Nanobody variants against a bacterial plasmid maintenance system killer protein

The target is a bacterial plasmid maintenance system killer protein, taken here as this sequence: MIQTFADGATRRLFEDDRRRGFRGLDYERALMLLDALDAATSLAALRSLQATRLHALKGPHKGRWAMTVNARWRISFRFRAGNAGEVRIEDYHKG

The starting nanobody, numbered sequentially along its chain, is: QVQLVESGGGMVQPGGSLRLSCAASGFTFSKRMMSWVRRAPGKGPEWVSTISRFGVLSSYAESVEGRFTISRDNAKNTLYLQMNSLKPEDTALYYCAKVDRDSGPGDYEYWGQGTQVTVSS

In silico complex, binder last:
Amino acid sequence: MIQTFADGATRRLFEDDRRRGFRGLDYERALMLLDALDAATSLAALRSLQATRLHALKGPHKGRWAMTVNARWRISFRFRAGNAGEVRIEDYHKG
Amino acid sequence: QVQLVESGGGMVQPGGSLRLSCAASGFTFSKRMMSWVRRAPGKGPEWVSTISRFGVLSSYAESVEGRFTISRDNAKNTLYLQMNSLKPEDTALYYCAKVDRDSGPGDYEYWGQGTQVTVSS
Repeated sequence: MIQTFADGATRRLFEDDRRRGFRGLDYERALMLLDALDAATSLAALRSLQATRLHALKGPHKGRWAMTVNARWRISFRFRAGNAGEVRIEDYHKG
Repeated sequence: QVQLVESGGGMVQPGGSLRLSCAASGFTFSKRMMSWVRRAPGKGPEWVSTISRFGVLSSYAESVEGRFTISRDNAKNTLYLQMNSLKPEDTALYYCAKVDRDSGPGDYEYWGQGTQVTVSS
């Protein structure tokens, strides 16, 4: 389950469907990916959904995972023991 | 007030099928992840299955995977469990539960009497 968010805009989108702060985001796809993340008991469960494009982040973001939303946006998070934390929608190329 | 009303239980022979329903009211059903939990005679609660708010991802206990299917209809505020290839070990009182974000493992809210499933030859 999602336990924490890294920013308020991501949290408000997930909790309240408040669609602000992400210019050019595919909001429907972002909500579907957040929905899958909230229900996931393992990273394998997310990976089995081929459309998630789940991958590990490296460098300063080592220990985080990401799912691609569209060309500009991804969802990054930490995942441990069936729980997702520090969940954030972020610009893919800002990194 | 939150209400969860389970139905569709009964007696079946091994290999049979049942479809359980759970009618929800008193909260925004489409904003909540939902689970099925069962309690067999002489045992504590056992998680069966969980479904995400929009049904994008579902998960199952190993003992029921491939035999049970969780689904939901957010327009009708209803949760379902299709149970196929039933075994005597599936005999239990089945509850639907609203998953709480602040709950640890095994912390579920049970909001009804449950529905009895009995698998016996």

All structures and binding effects here are computed estimates that await experimental confirmation.

The first variant carries p.Met33Leu in the nanobody's CDR1 loop, where methionine rests against the target's Met1, Asp38 and Ala39. As far as binding the target goes, the substitution is predicted to be beneficial. Leucine keeps the same neighbours, and the binder's Arg101 gains a backbone hydrogen bond to target Gln3. A less flexible hydrophobic side chain may settle into this patch more easily. This variant becomes the incumbent, the best design so far and the base for further substitutions.

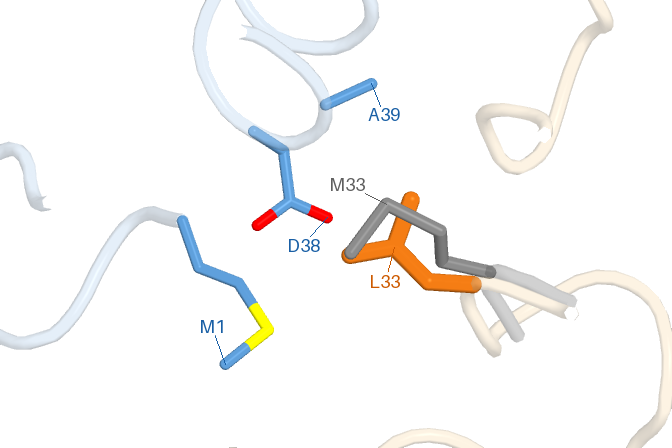
The p.Met33Leu site, with the old side chain in gray, the new one in orange, and target Met1, Asp38 and Ala39 in blue. Here and below, any dashes link polar atoms that lie close in one sampled model; the text goes by what most predictions agree on, which may be fewer bonds.

In CDR2, p.Phe54Asn replaces a residue that lies against target Asp35 and hydrogen bonds to it through the backbone. I'd call it a heavy loser for predicted binding. The variant cannot be placed reliably on the target, so its contacts are unknown, but a small polar amide may be a poor substitute for a hydrophobic ring here.

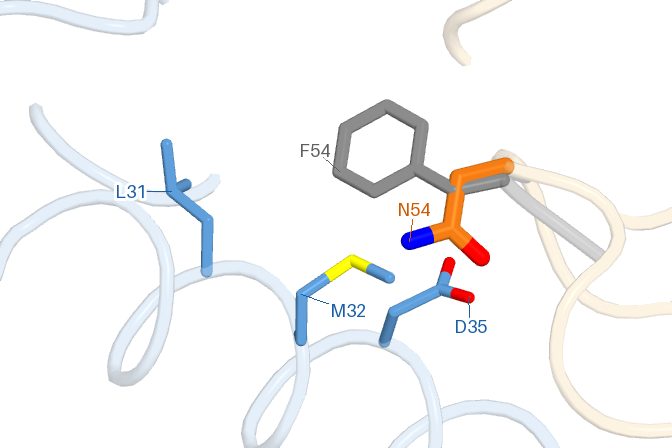
The p.Phe54Asn variant laid onto the incumbent's pose, beside target Leu31, Met32 and Asp35.

Further along CDR2, p.Leu57Pro changes a leucine that nestles among the target's Ala36, Ala39, Ala40 and Leu49. Modelled against the target, this variant shows a large loss in affinity. No trustworthy binding arrangement emerges. Proline probably covers less of this hydrophobic patch and may also distort the loop.

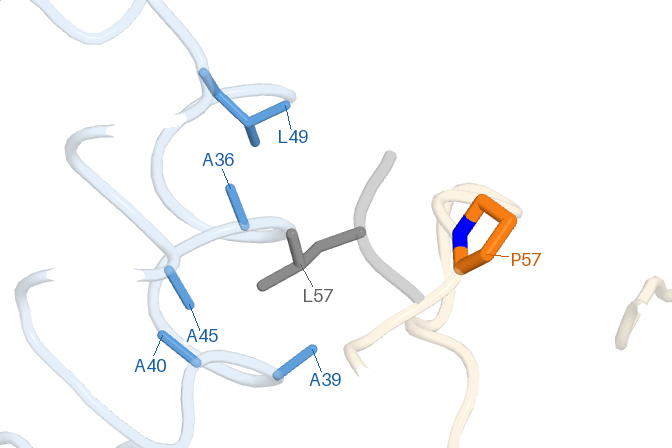
The p.Leu57Pro variant laid onto the incumbent's pose, with target Ala36, Ala39, Ala40, Ala45 and Leu49.

Next door, p.Val56Pro replaces a valine that touches target Met32, Asp35 and Ala36, with its backbone hydrogen bonded to Asp35. For binding, the change is computed to be strongly detrimental. The modelled complex is too uncertain to read. Proline has no backbone amide hydrogen to donate, which could cost it the bond to Asp35.

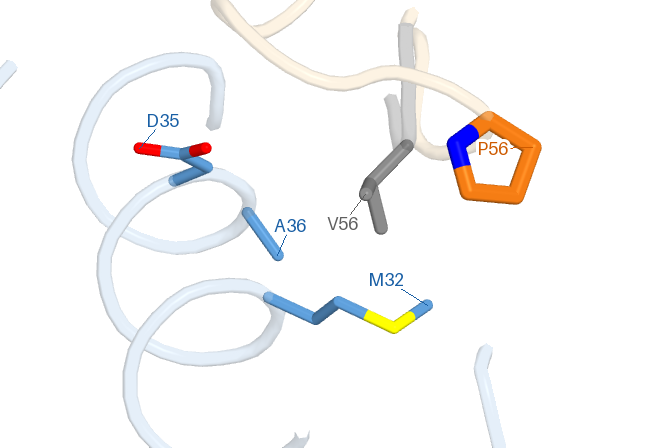
The p.Val56Pro site with target Met32, Asp35 and Ala36.

The substitution p.Ser59Asn alters a CDR2 serine that only grazes target Thr41. I'd call it a predicted winner for binding the target. Asparagine forms a hydrogen bond to the backbone of target Ala39, plausibly because its longer side chain spans a gap that serine cannot. The incumbent now carries Leu33 and Asn59.

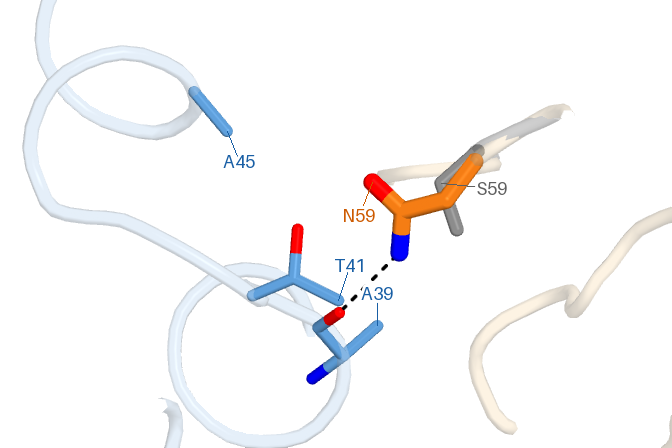
The p.Ser59Asn site with target Ala39, Thr41 and Ala45.

In CDR3, p.Arg101Lys swaps an arginine that makes a salt bridge with target Asp38 and a backbone hydrogen bond to target Gln3. The computed result is a loss in affinity. Lysine keeps the backbone bond and leans on target Met1 and Gln3, but the salt bridge disappears. Positive charge alone seems insufficient without arginine's reach and broad guanidinium group.

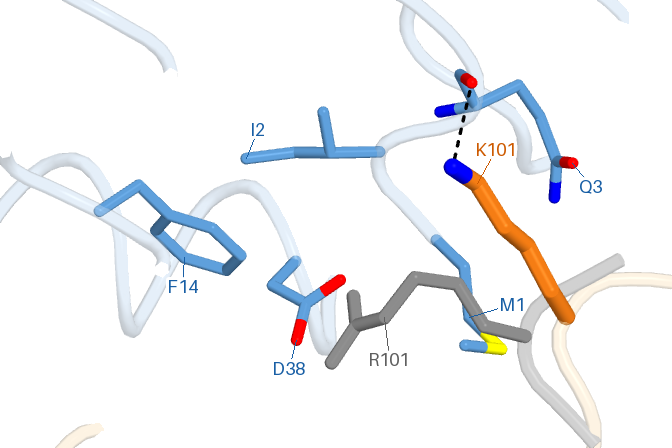
The p.Arg101Lys site with target Met1, Ile2, Gln3, Phe14 and Asp38.

Back in CDR1, p.Leu33Gln replaces the leucine lying against target Met1, Asp38 and Ala39. As far as predicted binding goes, it is highly detrimental. Glutamine hydrogen bonds to Asp38 and still touches Ala39, but lets go of Met1, while the binder's Val56 loses both its packing and its backbone bond with target Asp35. The new polar bond apparently cannot repay the lost hydrophobic fit.

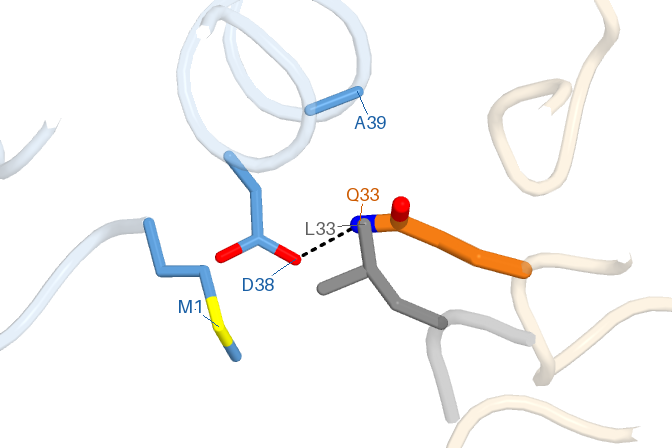
The p.Leu33Gln site with target Met1, Asp38 and Ala39.

With p.Phe54Tyr, a hydroxyl is added to the CDR2 ring that sits against target Asp35. I'd expect this one to be a big loser for binding. Tyrosine retains both the packing and the backbone hydrogen bond to Asp35, so the contacts do not explain the result. Together with the asparagine variant, it suggests that polar groups are unwelcome here.

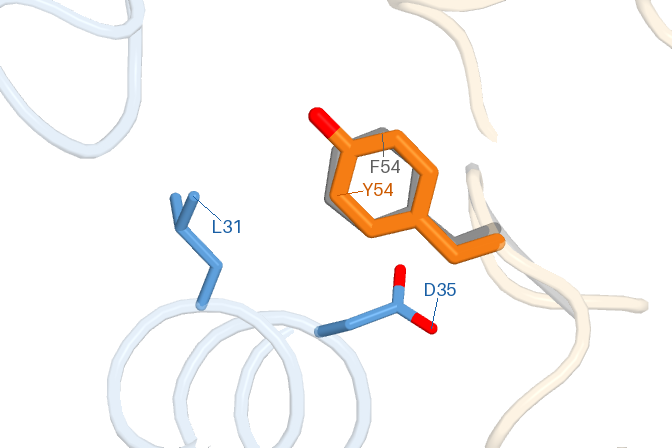
The p.Phe54Tyr site with target Leu31 and Asp35.

The CDR1 substitution p.Arg32Asn removes a positive charge from a position with no consistent target contact. Against the target, the variant shows a predicted gain in affinity. Asparagine makes no lasting contact either, so any cause is probably indirect, perhaps involving loop shape or overall charge. Asn32 joins Leu33 and Asn59 in the incumbent.

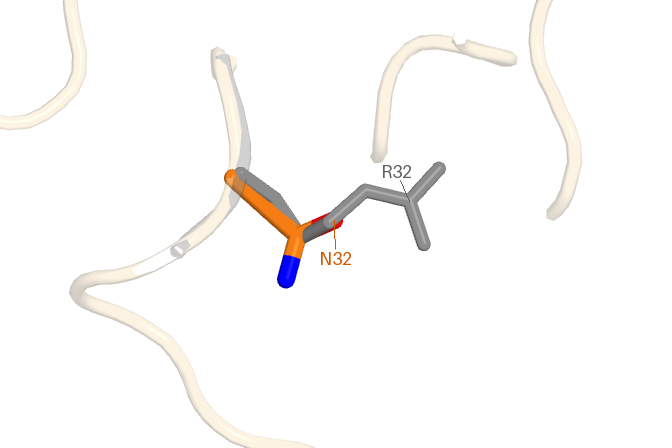
The p.Arg32Asn site, with no target residue near enough to draw.

Next, p.Arg101Tyr replaces the CDR3 arginine, which in this incumbent touches target Met1, hydrogen bonds to the backbone of Ile2, bonds through its own backbone to Gln3 and pairs with Asp38. Where binding is concerned, the modelled effect is severely detrimental. Tyrosine touches Met1 and Asp38 and hydrogen bonds to the latter, and binder Pro105 picks up target Asn83. These contacts seem a poor trade for the salt bridge and the bonds to Ile2 and Gln3.

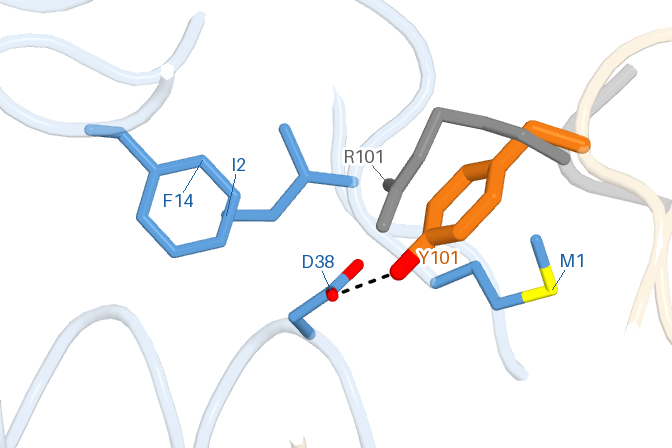
The p.Arg101Tyr site with target Met1, Ile2, Phe14 and Asp38.

In CDR2, p.Val56Lys puts a long, charged side chain where valine meets target Met32, Asp35 and Ala36. I'd call it a major loser for computed binding. Lysine keeps Met32 and Asp35, including the backbone bond, but loses Ala36. Even beside an acidic residue, this spot appears to prefer a compact hydrophobic group.

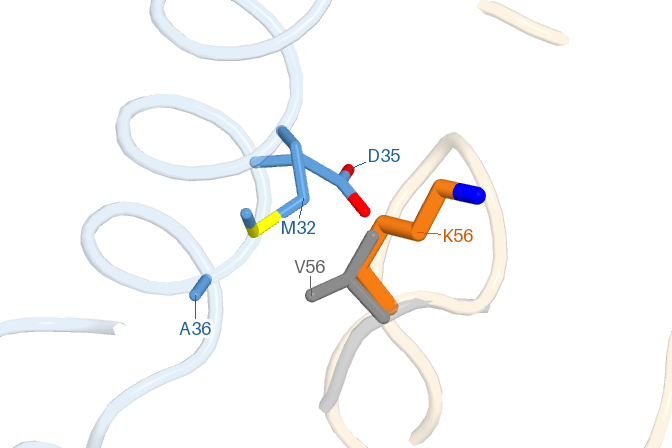
The p.Val56Lys site with target Met32, Asp35 and Ala36.

The substitution p.Arg101Lys now appears in the incumbent carrying Asn32, where arginine engages target Met1, Ile2, Gln3 and Asp38. Modelled against the target, it gives a large loss in affinity. Lysine holds on to Met1 alone, which supports the idea that this polar network depends on arginine's shape as well as its charge.

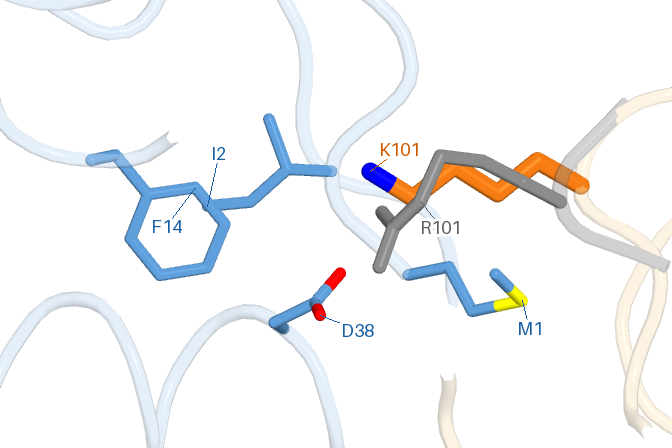
The p.Arg101Lys site with target Met1, Ile2, Phe14 and Asp38.

With p.Phe54Leu, an aliphatic side chain replaces the CDR2 ring beside target Asp35. As far as binding goes, it is predicted to be neutral, and the incumbent keeps Phe54. Leucine preserves the packing and the backbone bond to Asp35. Set beside asparagine and tyrosine, it implies that being nonpolar matters more here than being aromatic.

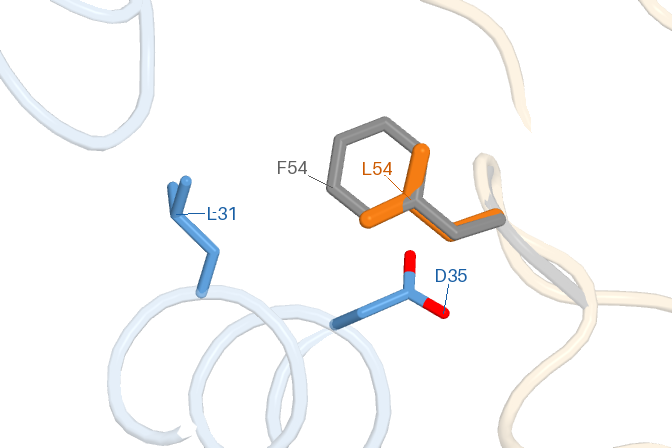
The p.Phe54Leu site with target Leu31 and Asp35.

Also in CDR2, p.Ser52Asp changes a serine that sits against target Asp35 and hydrogen bonds to it. On the prediction, I'd call it a loser for binding by a wide margin. No dependable model of the complex results. The likely trouble is that a hydrogen bond donor becomes a negative charge right beside another carboxylate.

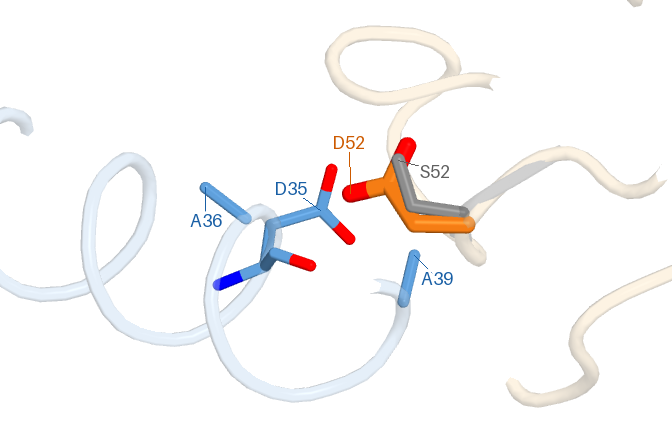
The p.Ser52Asp variant laid onto the incumbent's pose, with target Asp35, Ala36 and Ala39.

The substitution p.Val56Leu adds one carbon to the CDR2 side chain facing target Met32, Asp35 and Ala36. The computed outcome is a steep loss in affinity. Leucine still reaches Met32 and Ala36 but loses Asp35, backbone bond included. Binder Arg53 gains packing and a salt bridge with Asp35, and binder Phe54 meets target Leu31. However, binder Lys31 loses its salt bridge to target Asp16, and binder Arg101 its bonds to target Ile2 and Gln3. The extra bulk may shift the whole interface.

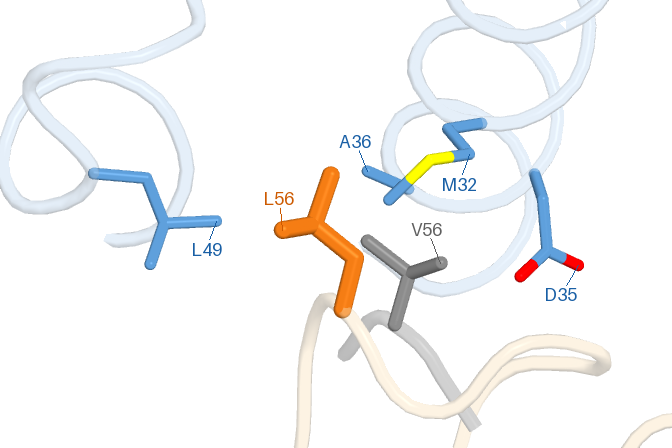
The p.Val56Leu site with target Met32, Asp35, Ala36 and Leu49.

In CDR3, p.Asp102Tyr replaces an aspartate that just brushes target Gln3. For binding the target, it is modelled as neutral and is not carried forward. Tyrosine's contact with Gln3 is equally faint, suggesting that this position lies at the fringe of the interface.

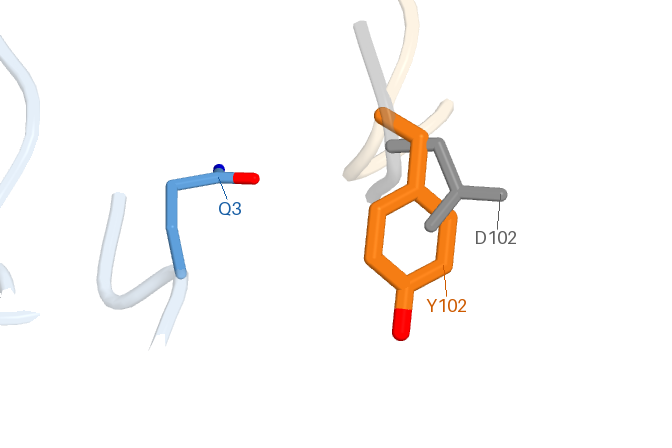
The p.Asp102Tyr site with target Gln3.

With p.Gly55Ser, a small side chain is added to a CDR2 glycine in marginal contact with target Asp35. I'd call it neutral for predicted binding, so the incumbent stands. Serine hardly engages Asp35 either, and appears to fit without adding anything useful.

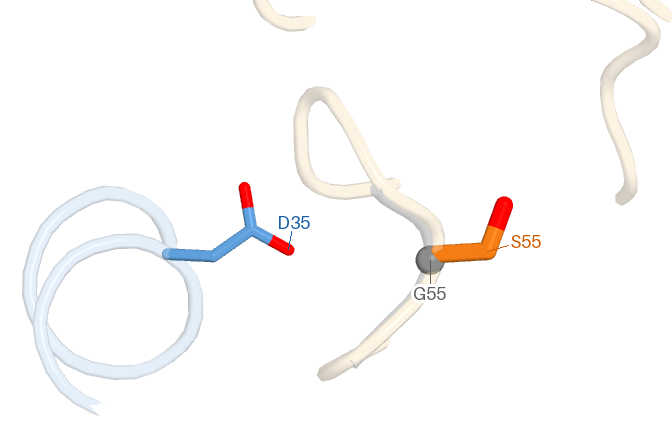
The p.Gly55Ser site with target Asp35.

At the same glycine, on the edge of target Asp35, p.Gly55Asn introduces an amide. Against the target, the variant shows essentially no change in computed affinity, and Gly55 stays. Asparagine only skims Asp35. Elsewhere, binder Arg53 gains a salt bridge to that residue while binder Leu33 loses touch with target Asp38, changes that may offset each other.

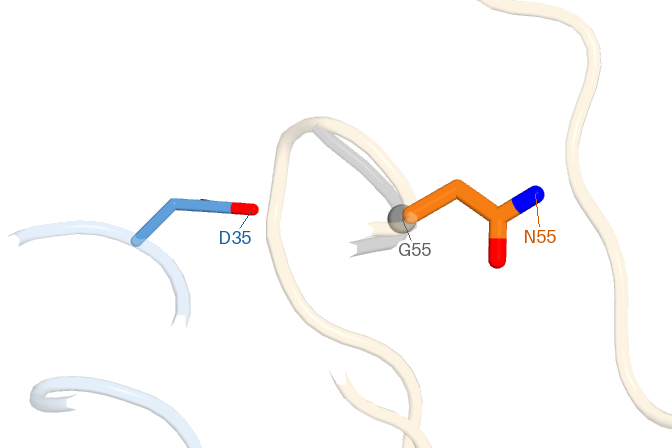
The p.Gly55Asn site with target Asp35.

The CDR2 substitution p.Arg53Phe replaces an arginine that lies on target Phe14, hydrogen bonds to that residue's backbone, and uses its own backbone to bond to target Asp35. As far as binding goes, it is expected to be very detrimental. The variant's position on the target is left uncertain. Phenylalanine's side chain cannot donate a hydrogen bond, so losing the link to Phe14 is a plausible cause.

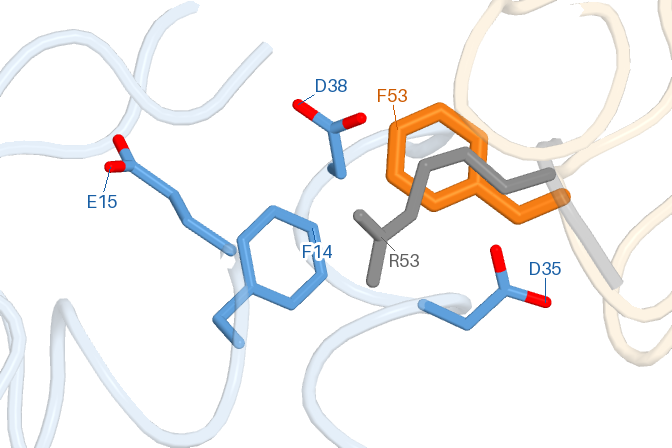
The p.Arg53Phe site with target Phe14, Glu15, Asp35 and Asp38.

The best design overall combines p.Arg32Asn, p.Met33Leu and p.Ser59Asn. It ranks far above the starting nanobody in predicted binding, and its interface is modelled with confidence. Its sequence is: QVQLVESGGGMVQPGGSLRLSCAASGFTFSKNLMSWVRRAPGKGPEWVSTISRFGVLSNYAESVEGRFTISRDNAKNTLYLQMNSLKPEDTALYYCAKVDRDSGPGDYEYWGQGTQVTVSS

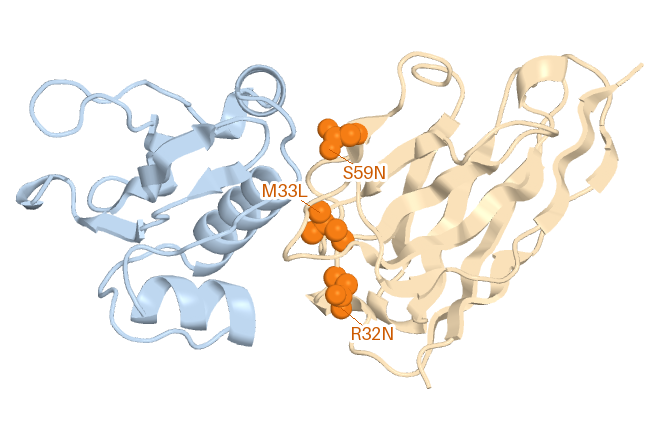
The whole final complex, with the target in pale blue, the binder in pale orange and the side chains that differ from the start as orange spheres.

The predictions favor a binder whose CDR2 wraps around target Asp35, hydrogen bonding to it through Ser52 and the backbones of Arg53, Phe54 and Val56. Within that loop they prefer arginine at 53 for target Phe14, nonpolar phenylalanine or leucine at 54, and compact valine at 56. Leucine at 57 covers the target's patch of alanines and Leu49, and asparagine at 59 reaches the backbone of target Ala39.

Outside CDR2, they favor leucine at binder position 33, against target Met1, Asp38 and Ala39, and arginine at 101, linking Asp38 to the target's first residues. Asparagine is preferred to arginine at 32 for reasons the contacts leave open, while 55 and 102 tolerate the substitutions tried. The changes to avoid, on these predictions, are an acid at 52, an aromatic swap at 53, polar side chains at 33 or 54, longer ones at 56, proline at 56 or 57, and giving up Arg101, even for lysine.